Substitutions in a nanobody against a MerR family regulator

The target is a MerR family transcriptional regulator from Rhodococcus, possibly a single domain of it.

Target sequence: MRVHHRVHPSAVCRIGQALRFYEQHGLINPARTSGGTRRYSDDDLLRLRRIAELIADGVNLTGIARVLDLEHLNMELASDNARLVEANSRLESDNARLRTD

Starting nanobody, numbered sequentially along the chain: QVKLEESGGGSVQAGGSLRLSCAASGHIFGAGQWGWFRQVPGKEREGVARIVTILSRTWYADSVRDRFTISQDNAKNTVYLQMNSLKLEDTAIYYCTLLEPDENGNFGRYDVWGQGTQVTVSS

Computed backbone of the complex, before any changes:
Amino acid sequence: MRVHHRVHPSAVCRIGQALRFYEQHGLINPARTSGGTRRYSDDDLLRLRRIAELIADGVNLTGIARVLDLEHLNMELASDNARLVEANSRLESDNARLRTD
Amino acid sequence: QVKLEESGGGSVQAGGSLRLSCAASGHIFGAGQWGWFRQVPGKEREGVARIVTILSRTWYADSVRDRFTISQDNAKNTVYLQMNSLKLEDTAIYYCTLLEPDENGNFGRYDVWGQGTQVTVSS
Repeated sequence: MRVHHRVHPSAVCRIGQALRFYEQHGLINPARTSGGTRRYSDDDLLRLRRIAELIADGVNLTGIARVLDLEHLNMELASDNARLVEANSRLESDNARLRTD
Repeated sequence: QVKLEESGGGSVQAGGSLRLSCAASGHIFGAGQWGWFRQVPGKEREGVARIVTILSRTWYADSVRDRFTISQDNAKNTVYLQMNSLKLEDTAIYYCTLLEPDENGNFGRYDVWGQGTQVTVSS
């Protein structure tokens, strides 16, 4: 996530507090630099955007964590299904080729 | 002990505009959202607009979408409601709230409410 370019200490401090609170509740898991500083990836920014959407919809943080987990699992299952469909199509094509040869 | 102070209410003719402001005194945690609610006497309060503190993500009730705009200035601990194209049915007491999660991530316990400001729209 990009912090606002405006440098106001109270605003920057509050953003950091909220991010640490979300991390404590398992909503984000930022990487650390070799110096121990938190580093937010593009995936972390997408999660934060999704968290904000769910907060706006009135979902509590426990519910948000469950939604994010289910959405991740759904994406993994969809990817696995697509891969298996492609593999099956390839095998069907290979079998048809062997029968004509 | 956060307190909310609303301002900007008043009387306006239909089609006009008003801008409500709500300033917080004290420390804001900032893990939740600001809200504007309104209440017509004898009816339940209804949500009007909300804005998530960390990313300024907004929500609007269908009755005010495209006419009202919520915004925040986190440096000033202030939320605004710009109300355009006002209608007679927008007449109500408008309440500012700060909706923050508790230690377990639940909302409600740490919600803070202002005293309300009257908006009156006349023909």

Every structure and binding effect described here is predicted by computation, and none is measured.

The first variant changes the nanobody's glycine 32 to arginine. This CDR1 glycine only grazes the target's Tyr22 and Ile55. The variant scores far below the starting design, which remains the current lead. No reliable binding pose emerges, perhaps because a long, charged side chain has no room here.

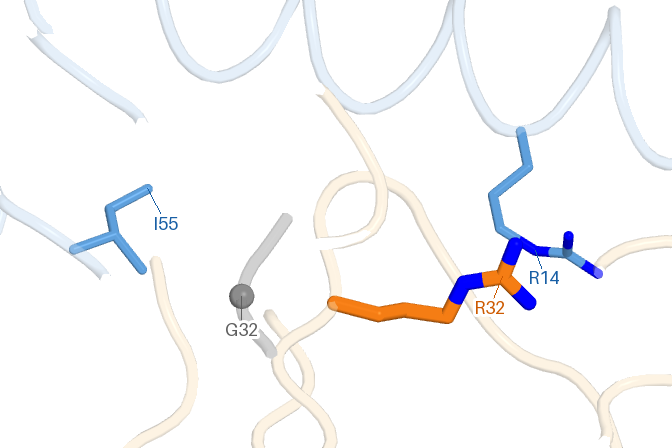
Glycine 32 to arginine, laid onto the earlier pose near target Arg14 and Ile55, with the old side chain gray, the new one orange and target residues blue. These views use one predicted model apiece and draw its polar contacts as dashes; the text follows the consensus of the predictions, so the two can differ.

Variant 2 combines glycine 32 to lysine with two CDR3 substitutions, glutamate 103 to aspartate and asparagine 104 to aspartate. Glu103 makes a backbone hydrogen bond to the target's His25, and Asn104 brushes the target's His25 and Thr62. The modelled interface deteriorates sharply, leaving no dependable pose. Lysine may repeat arginine's problem, though the substitutions cannot be separated.

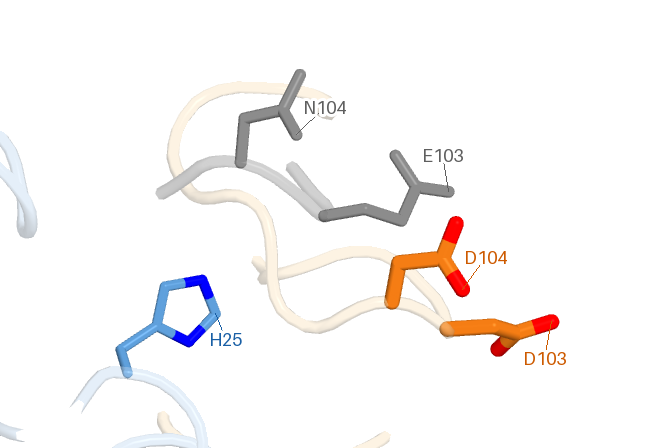
Glutamate 103 to aspartate and asparagine 104 to aspartate, laid onto the earlier pose beside target His25.

Variant 3 changes glycine 32 to glutamate, again beside the target's Tyr22 and Ile55. It scores far below the current lead and has no convincing pose. Since both charges fare badly, the likelier problem is bulk, burial of any charge, or loss of a backbone shape that glycine allows.

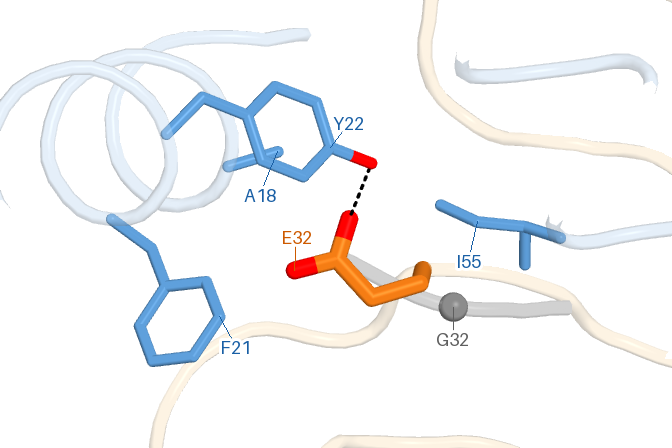
Glycine 32 to glutamate, with target Ala18, Phe21, Tyr22 and Ile55.

Next come glycine 30 to isoleucine, proline 101 to alanine and arginine 109 to serine. Gly30 lightly touches the target's Arg14 and Ala18, Pro101 rests against the target's Phe21, and Arg109 has no lasting contact. The result is far below the current lead, with the pose unresolved. Replacing glycine and proline could reshape both CDR1 and CDR3.

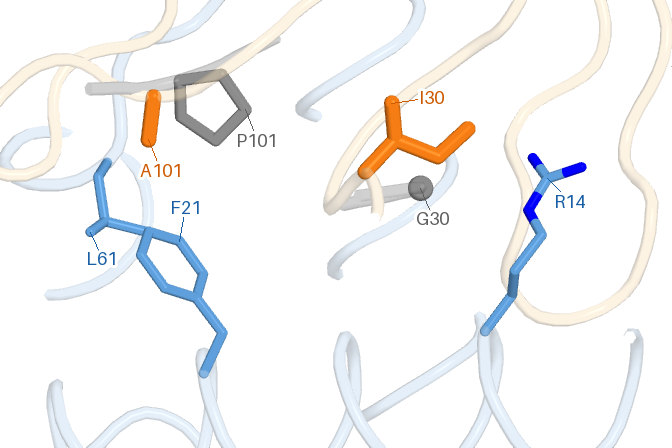
Glycine 30 to isoleucine and proline 101 to alanine, with target Arg14, Phe21 and Leu61.

Variant 5 carries glutamine 33 to threonine, arginine 57 to asparagine and aspartate 102 to threonine. Gln33 lies against the target's Ile55 and hydrogen-bonds to its backbone. Arg57 packs against the target's Ala52 and Glu53, forming a salt bridge with the latter, while Asp102 skims the target's Phe21. The modelled interface deteriorates greatly, and no pose is trustworthy. The shorter side chains at 33 and 57 may fail to reach their partners.

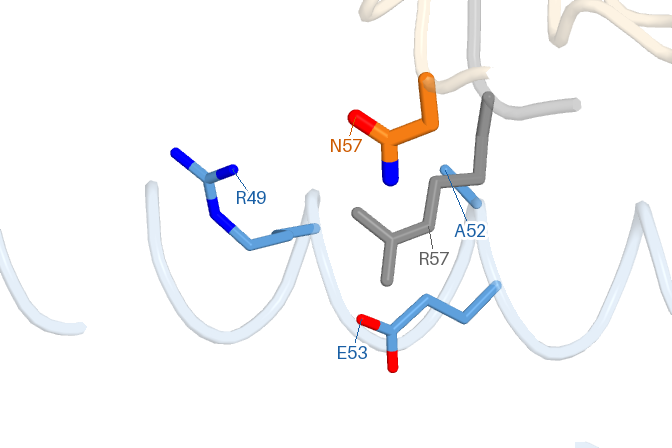
Arginine 57 to asparagine, with target Arg49, Ala52 and Glu53.

Variant 6 introduces glycine 30 to phenylalanine, valine 52 to aspartate and asparagine 104 to alanine. Gly30 and Asn104 make only glancing contacts, whereas Val52 in CDR2 sits against the target's Ala52, Ile55 and Ala56. This variant scores far below the current lead, without a reliable pose. A carboxylate on that nonpolar patch is a plausible cause, as is the bulky ring at 30.

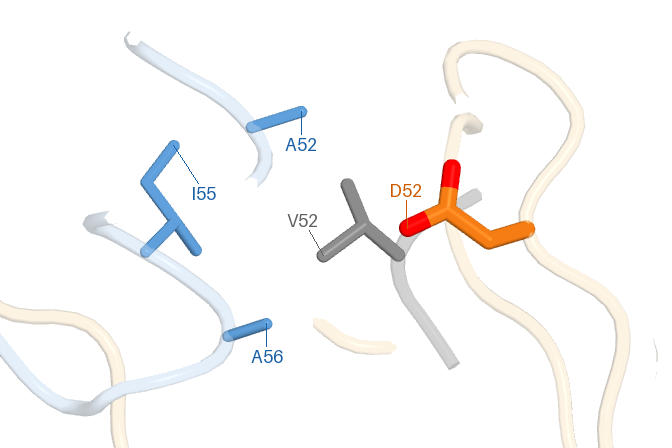
Valine 52 to aspartate, with target Ala52, Ile55 and Ala56.

Variant 7 makes the substitutions phenylalanine 29 to leucine, arginine 57 to methionine and asparagine 106 to aspartate. Phe29 leans on the target's Phe21, Arg57 holds the salt bridge to the target's Glu53, and Asn106 hydrogen-bonds to the target's Asn60. The modelled interface improves, and this becomes the current lead.

Leu29 packs against the target's Gln17 as well as Phe21. Met57 gives up the salt bridge but still covers the target's Ala52 and Glu53, and Asp106 keeps the hydrogen bond and adds packing against Asn60. The binder's Ile28 and Phe107 gain backbone hydrogen bonds to the target's Gln17 and Asn60, respectively, although its Ala31 loses packing against Phe21. Better seating of the loops may explain the gain, but no single substitution can take the credit.

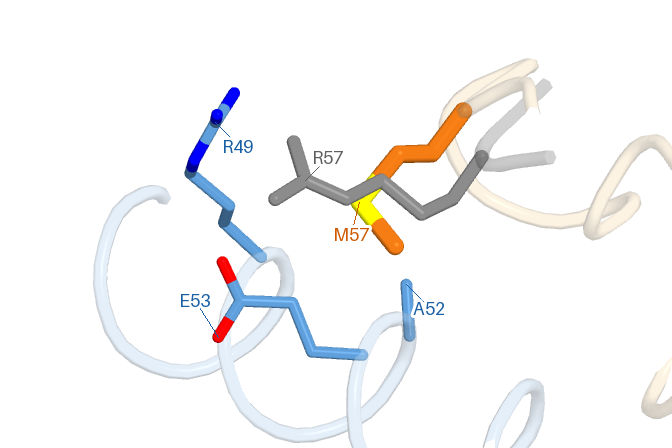
Arginine 57 to methionine, with target Arg49, Ala52 and Glu53.

Variant 8 returns aspartate 106 to asparagine, at the position that touches and hydrogen-bonds to the target's Asn60. It scores above the current lead and replaces it, carrying Leu29 and Met57 forward. Asn106 keeps both interactions, and the binder's Ala31 regains the target's Phe21. A neutral amide may be easier to bury than a carboxylate. The earlier gain therefore probably came from position 29, 57 or both.

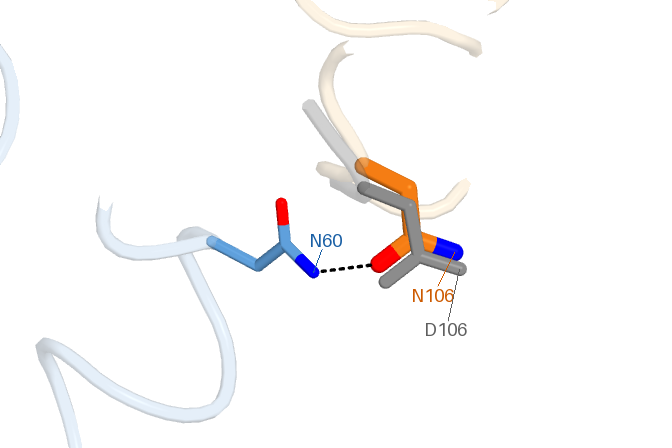
Aspartate 106 to asparagine, with target Asn60.

Variant 9 tests arginine 50 to isoleucine, isoleucine 54 to tryptophan and glycine 105 to tyrosine. Arg50 hydrogen-bonds to the backbone of the target's Ala56, Ile54 nestles among the target's Ile15, Leu19 and Tyr22, and Gly105 shares a backbone-to-backbone hydrogen bond with the target's Leu61. The modelled interface deteriorates severely, with no credible pose. Isoleucine cannot supply arginine's hydrogen bond, and the large rings may crowd the interface.

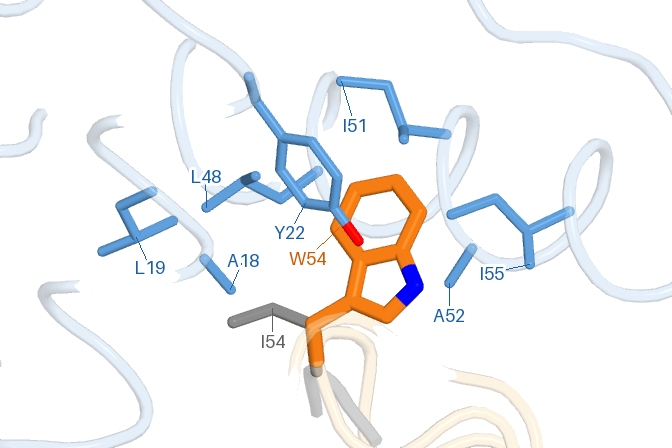
Isoleucine 54 to tryptophan, laid onto the earlier pose among target residues including Leu19, Tyr22, Leu48 and Ile55.

Variant 10 has isoleucine 28 to glycine, arginine 50 to lysine and asparagine 106 to phenylalanine. The old residues hydrogen-bond to the target's Gln17, Ala56 and Asn60, respectively, Ile28 through its backbone. The variant scores below the current lead. Lys50 preserves its bond, but Phe106 only packs against Asn60, Gly28 just grazes the target's Arg14 and Gln17, and the binder's Leu29 loses its backbone bond to Gln17. The missing hydrogen bonds probably account for the decline.

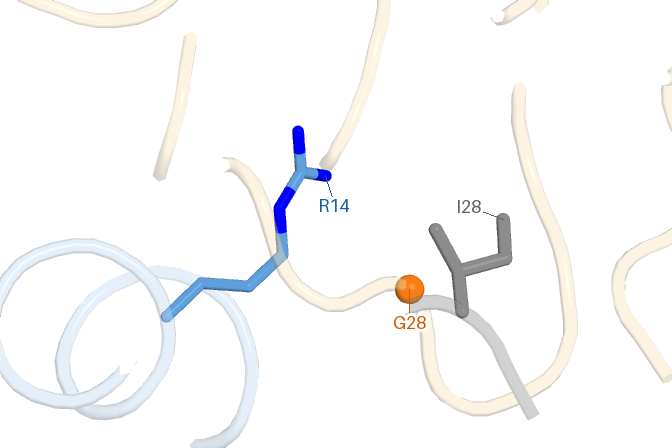
Isoleucine 28 to glycine, with target Arg14.

Variant 11 changes isoleucine 28 to proline, leucine 29 to aspartate and phenylalanine 107 to proline. Ile28 and Leu29 make backbone hydrogen bonds to the target's Gln17, and Leu29 also contacts the target's Phe21. Phe107 covers the target's Ile55, Val59, Asn60 and Leu61, with a backbone bond to Asn60. The variant falls far below the current lead and yields no firm pose. Proline lacks a backbone NH and constrains a loop, while aspartate is a poor partner for an aromatic face, so any of these could contribute.

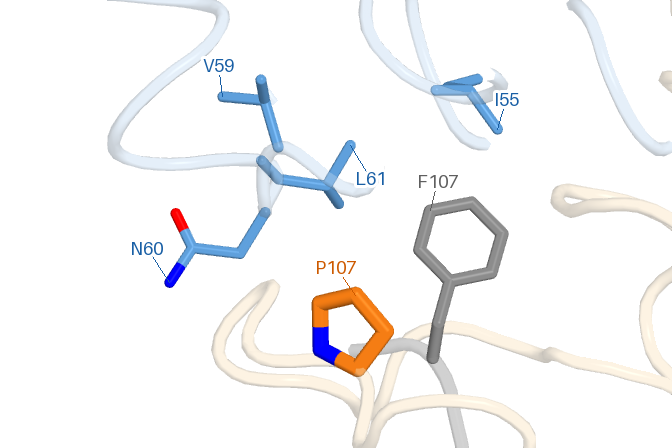
Phenylalanine 107 to proline, with target Ile55, Val59, Asn60 and Leu61.

Variant 12 alters CDR2 with threonine 53 to valine, isoleucine 54 to valine and leucine 55 to methionine. Thr53 has no steady contact, Ile54 meets the target's Ile15, Leu19 and Tyr22, and Leu55 lies against the target's Leu48 and Arg49. The modelled interface improves, and all three substitutions enter the current lead. Val53 brushes the target's Ile15, while Val54 retains packing only with Tyr22 and Met55 only with Leu48. These sparser contacts do not explain the gain, though the nonpolar loop may fit with less strain.

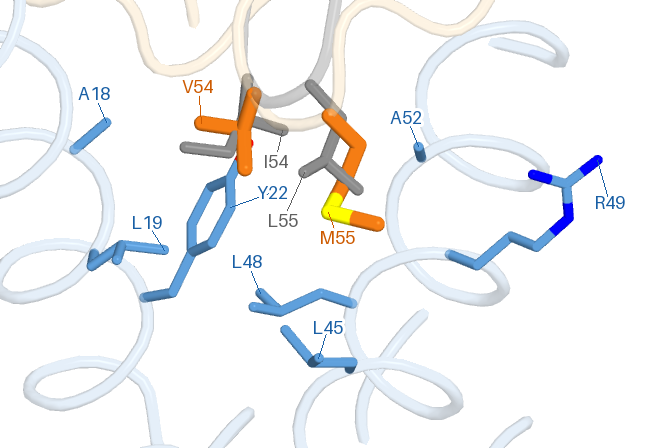
Isoleucine 54 to valine and leucine 55 to methionine, with target residues including Leu19, Tyr22, Leu48 and Arg49.

Variant 13 makes glycine 30 to isoleucine on its own, where the glycine just reaches the target's Ala18. It scores far below the current lead. Ile30 touches Ala18 no more firmly, and although the binder's Ala31 now packs there, its Ile28 and Leu29 both lose their backbone bonds to the target's Gln17. Glycine probably permits the CDR1 shape those bonds need.

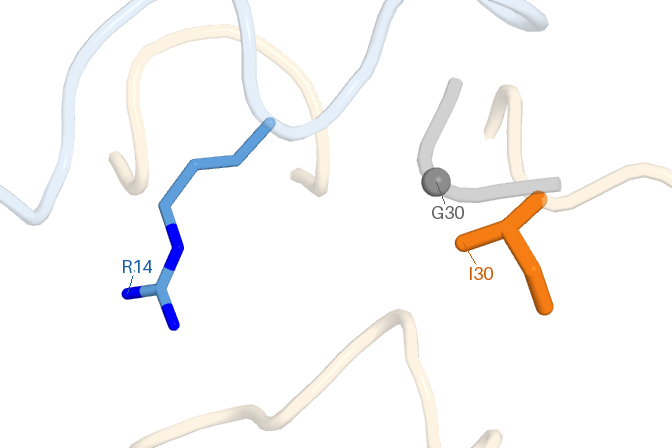
Glycine 30 to isoleucine, with target Arg14.

Variant 14 combines leucine 29 to phenylalanine, arginine 50 to lysine and asparagine 104 to isoleucine. Leu29 engages the target's Gln17 and Phe21, Arg50 now only skims the target's Ala56, and Asn104 brushes the target's His25 and Thr62. The modelled interface deteriorates markedly. Phe29 keeps Phe21 but loses both packing and the backbone bond to Gln17, and the binder's Asn106 loses its bond to the target's Asn60. Ile104 remains peripheral. The losses apparently outweigh a hydrogen bond from Lys50 to the Ala56 backbone and new packing of the binder's Val54 against the target's Ala52.

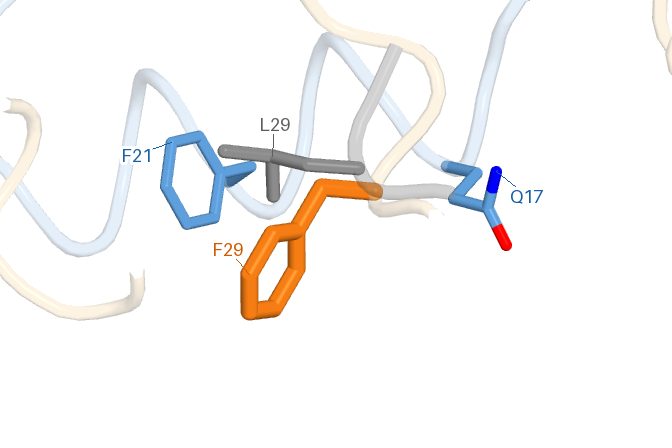
Leucine 29 to phenylalanine, with the old binder laid onto the new pose beside target Gln17 and Phe21.

Variant 15 brings glycine 30 to serine, alanine 31 to proline and glutamine 33 to isoleucine. Gly30 grazes the target's Ala18, Ala31 packs against the target's Phe21 and Tyr22 with a backbone bond to Tyr22, and Gln33 bonds to the backbone of the target's Ile55. The variant scores far below the current lead, with no dependable pose. A distorted CDR1 and the loss of glutamine's amide are both plausible causes.

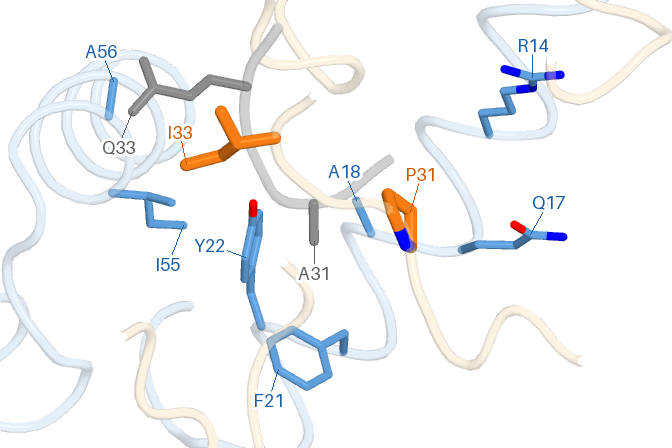
Alanine 31 to proline and glutamine 33 to isoleucine, with target residues including Ala18, Phe21, Tyr22 and Ile55.

In variant 16 the substitutions are isoleucine 28 to serine, proline 101 to serine and phenylalanine 107 to leucine. Ile28 bonds through its backbone to the target's Gln17, Pro101 rests on the target's Phe21, and Phe107 spans the target's Ile55, Val59, Asn60 and Leu61. The modelled interface deteriorates steeply, and the pose is uncertain. Serine may loosen the loops, and leucine may cover too little of the patch beneath the ring.

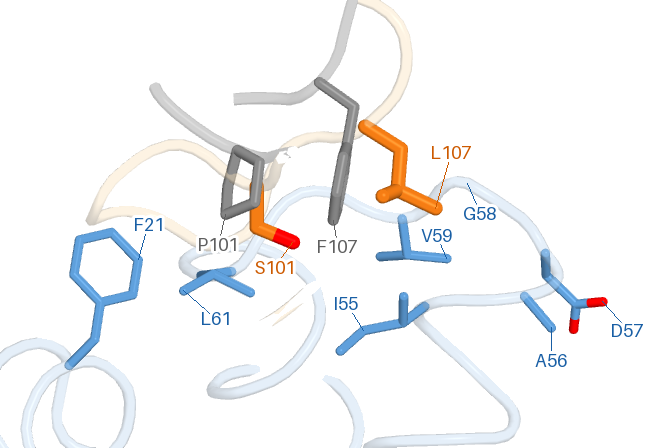
Proline 101 to serine and phenylalanine 107 to leucine, laid onto the earlier pose with target residues including Phe21, Ile55, Val59 and Leu61.

Variant 17 changes isoleucine 28 to threonine, valine 54 to isoleucine and methionine 55 to glycine. The old residues contact the target's Gln17, Tyr22 and Leu48, respectively. It scores below the current lead. Thr28 keeps the backbone bond, Ile54 reaches the target's Ile15, Ala18 and Tyr22, and the binder's Pro101 picks up the target's Leu61. However, Gly55 has no steady contact, and the binder's Ala31 slips off the target's Phe21. Uncovering Leu48 may cost more than the added packing returns.

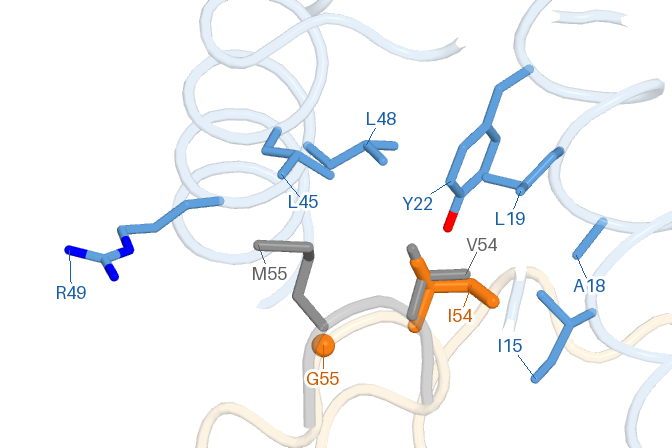
Valine 54 to isoleucine and methionine 55 to glycine, with target residues including Ile15, Ala18, Tyr22 and Leu48.

Variant 18 changes only asparagine 104 to aspartate, where the side chain lightly touches the target's His25 and Thr62. It scores about level with the current lead, which stays. Asp104 makes the same faint contacts, suggesting that this edge position tolerates a negative charge.

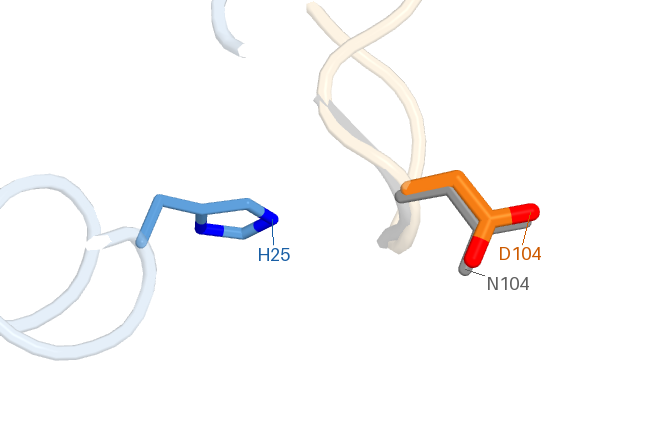
Asparagine 104 to aspartate, with the old binder laid onto the new pose beside target His25.

The best design overall is variant 12, which differs from the start at Leu29, Val53, Val54, Met55 and Met57. It scores far above the starting nanobody, although its predicted interface is only moderately confident.

Final sequence: QVKLEESGGGSVQAGGSLRLSCAASGHILGAGQWGWFRQVPGKEREGVARIVVVMSMTWYADSVRDRFTISQDNAKNTVYLQMNSLKLEDTAIYYCTLLEPDENGNFGRYDVWGQGTQVTVSS

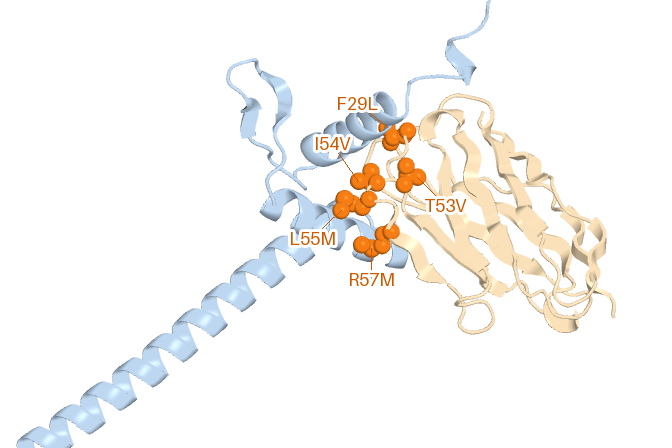
The final complex, with the target pale blue, the binder pale orange and side chains that differ from the start as orange spheres.

Against this target, the predictions favor compact nonpolar packing held in place by hydrogen bonds, many involving backbone atoms. In CDR1, they favor hydrogen bonds from binder positions 27 to 29 to the target's Gln17, leucine at 29 and alanine at 31 against the target's Phe21, and glutamine at 33 reaching the backbone of the target's Ile55. Ala31 also holds the target's Tyr22.

In CDR2, they favor aliphatic side chains: Val52 on the target's Ala52, Ile55 and Ala56, Val54 on its Tyr22, Met55 on its Leu48, and Met57 along its Arg49, Ala52 and Glu53, where a salt bridge appears dispensable. In CDR3, they favor Pro101 on the target's Phe21, backbone bonds from Glu103 and Gly105 to its His25 and Leu61, a neutral Asn106 facing its Asn60, and the ring of Phe107 over its Ile55, Val59 and Leu61.

The clearest things to avoid are isoleucine in place of Gly30 and long, charged residues in place of Gly32, even though both glycines hardly touch the target. With less certainty, since these substitutions came in groups, the predictions also disfavor charges on the nonpolar patches, new prolines in the contact loops, bulky rings at 54 or 105, and shrinking the side chains at 55 or 107.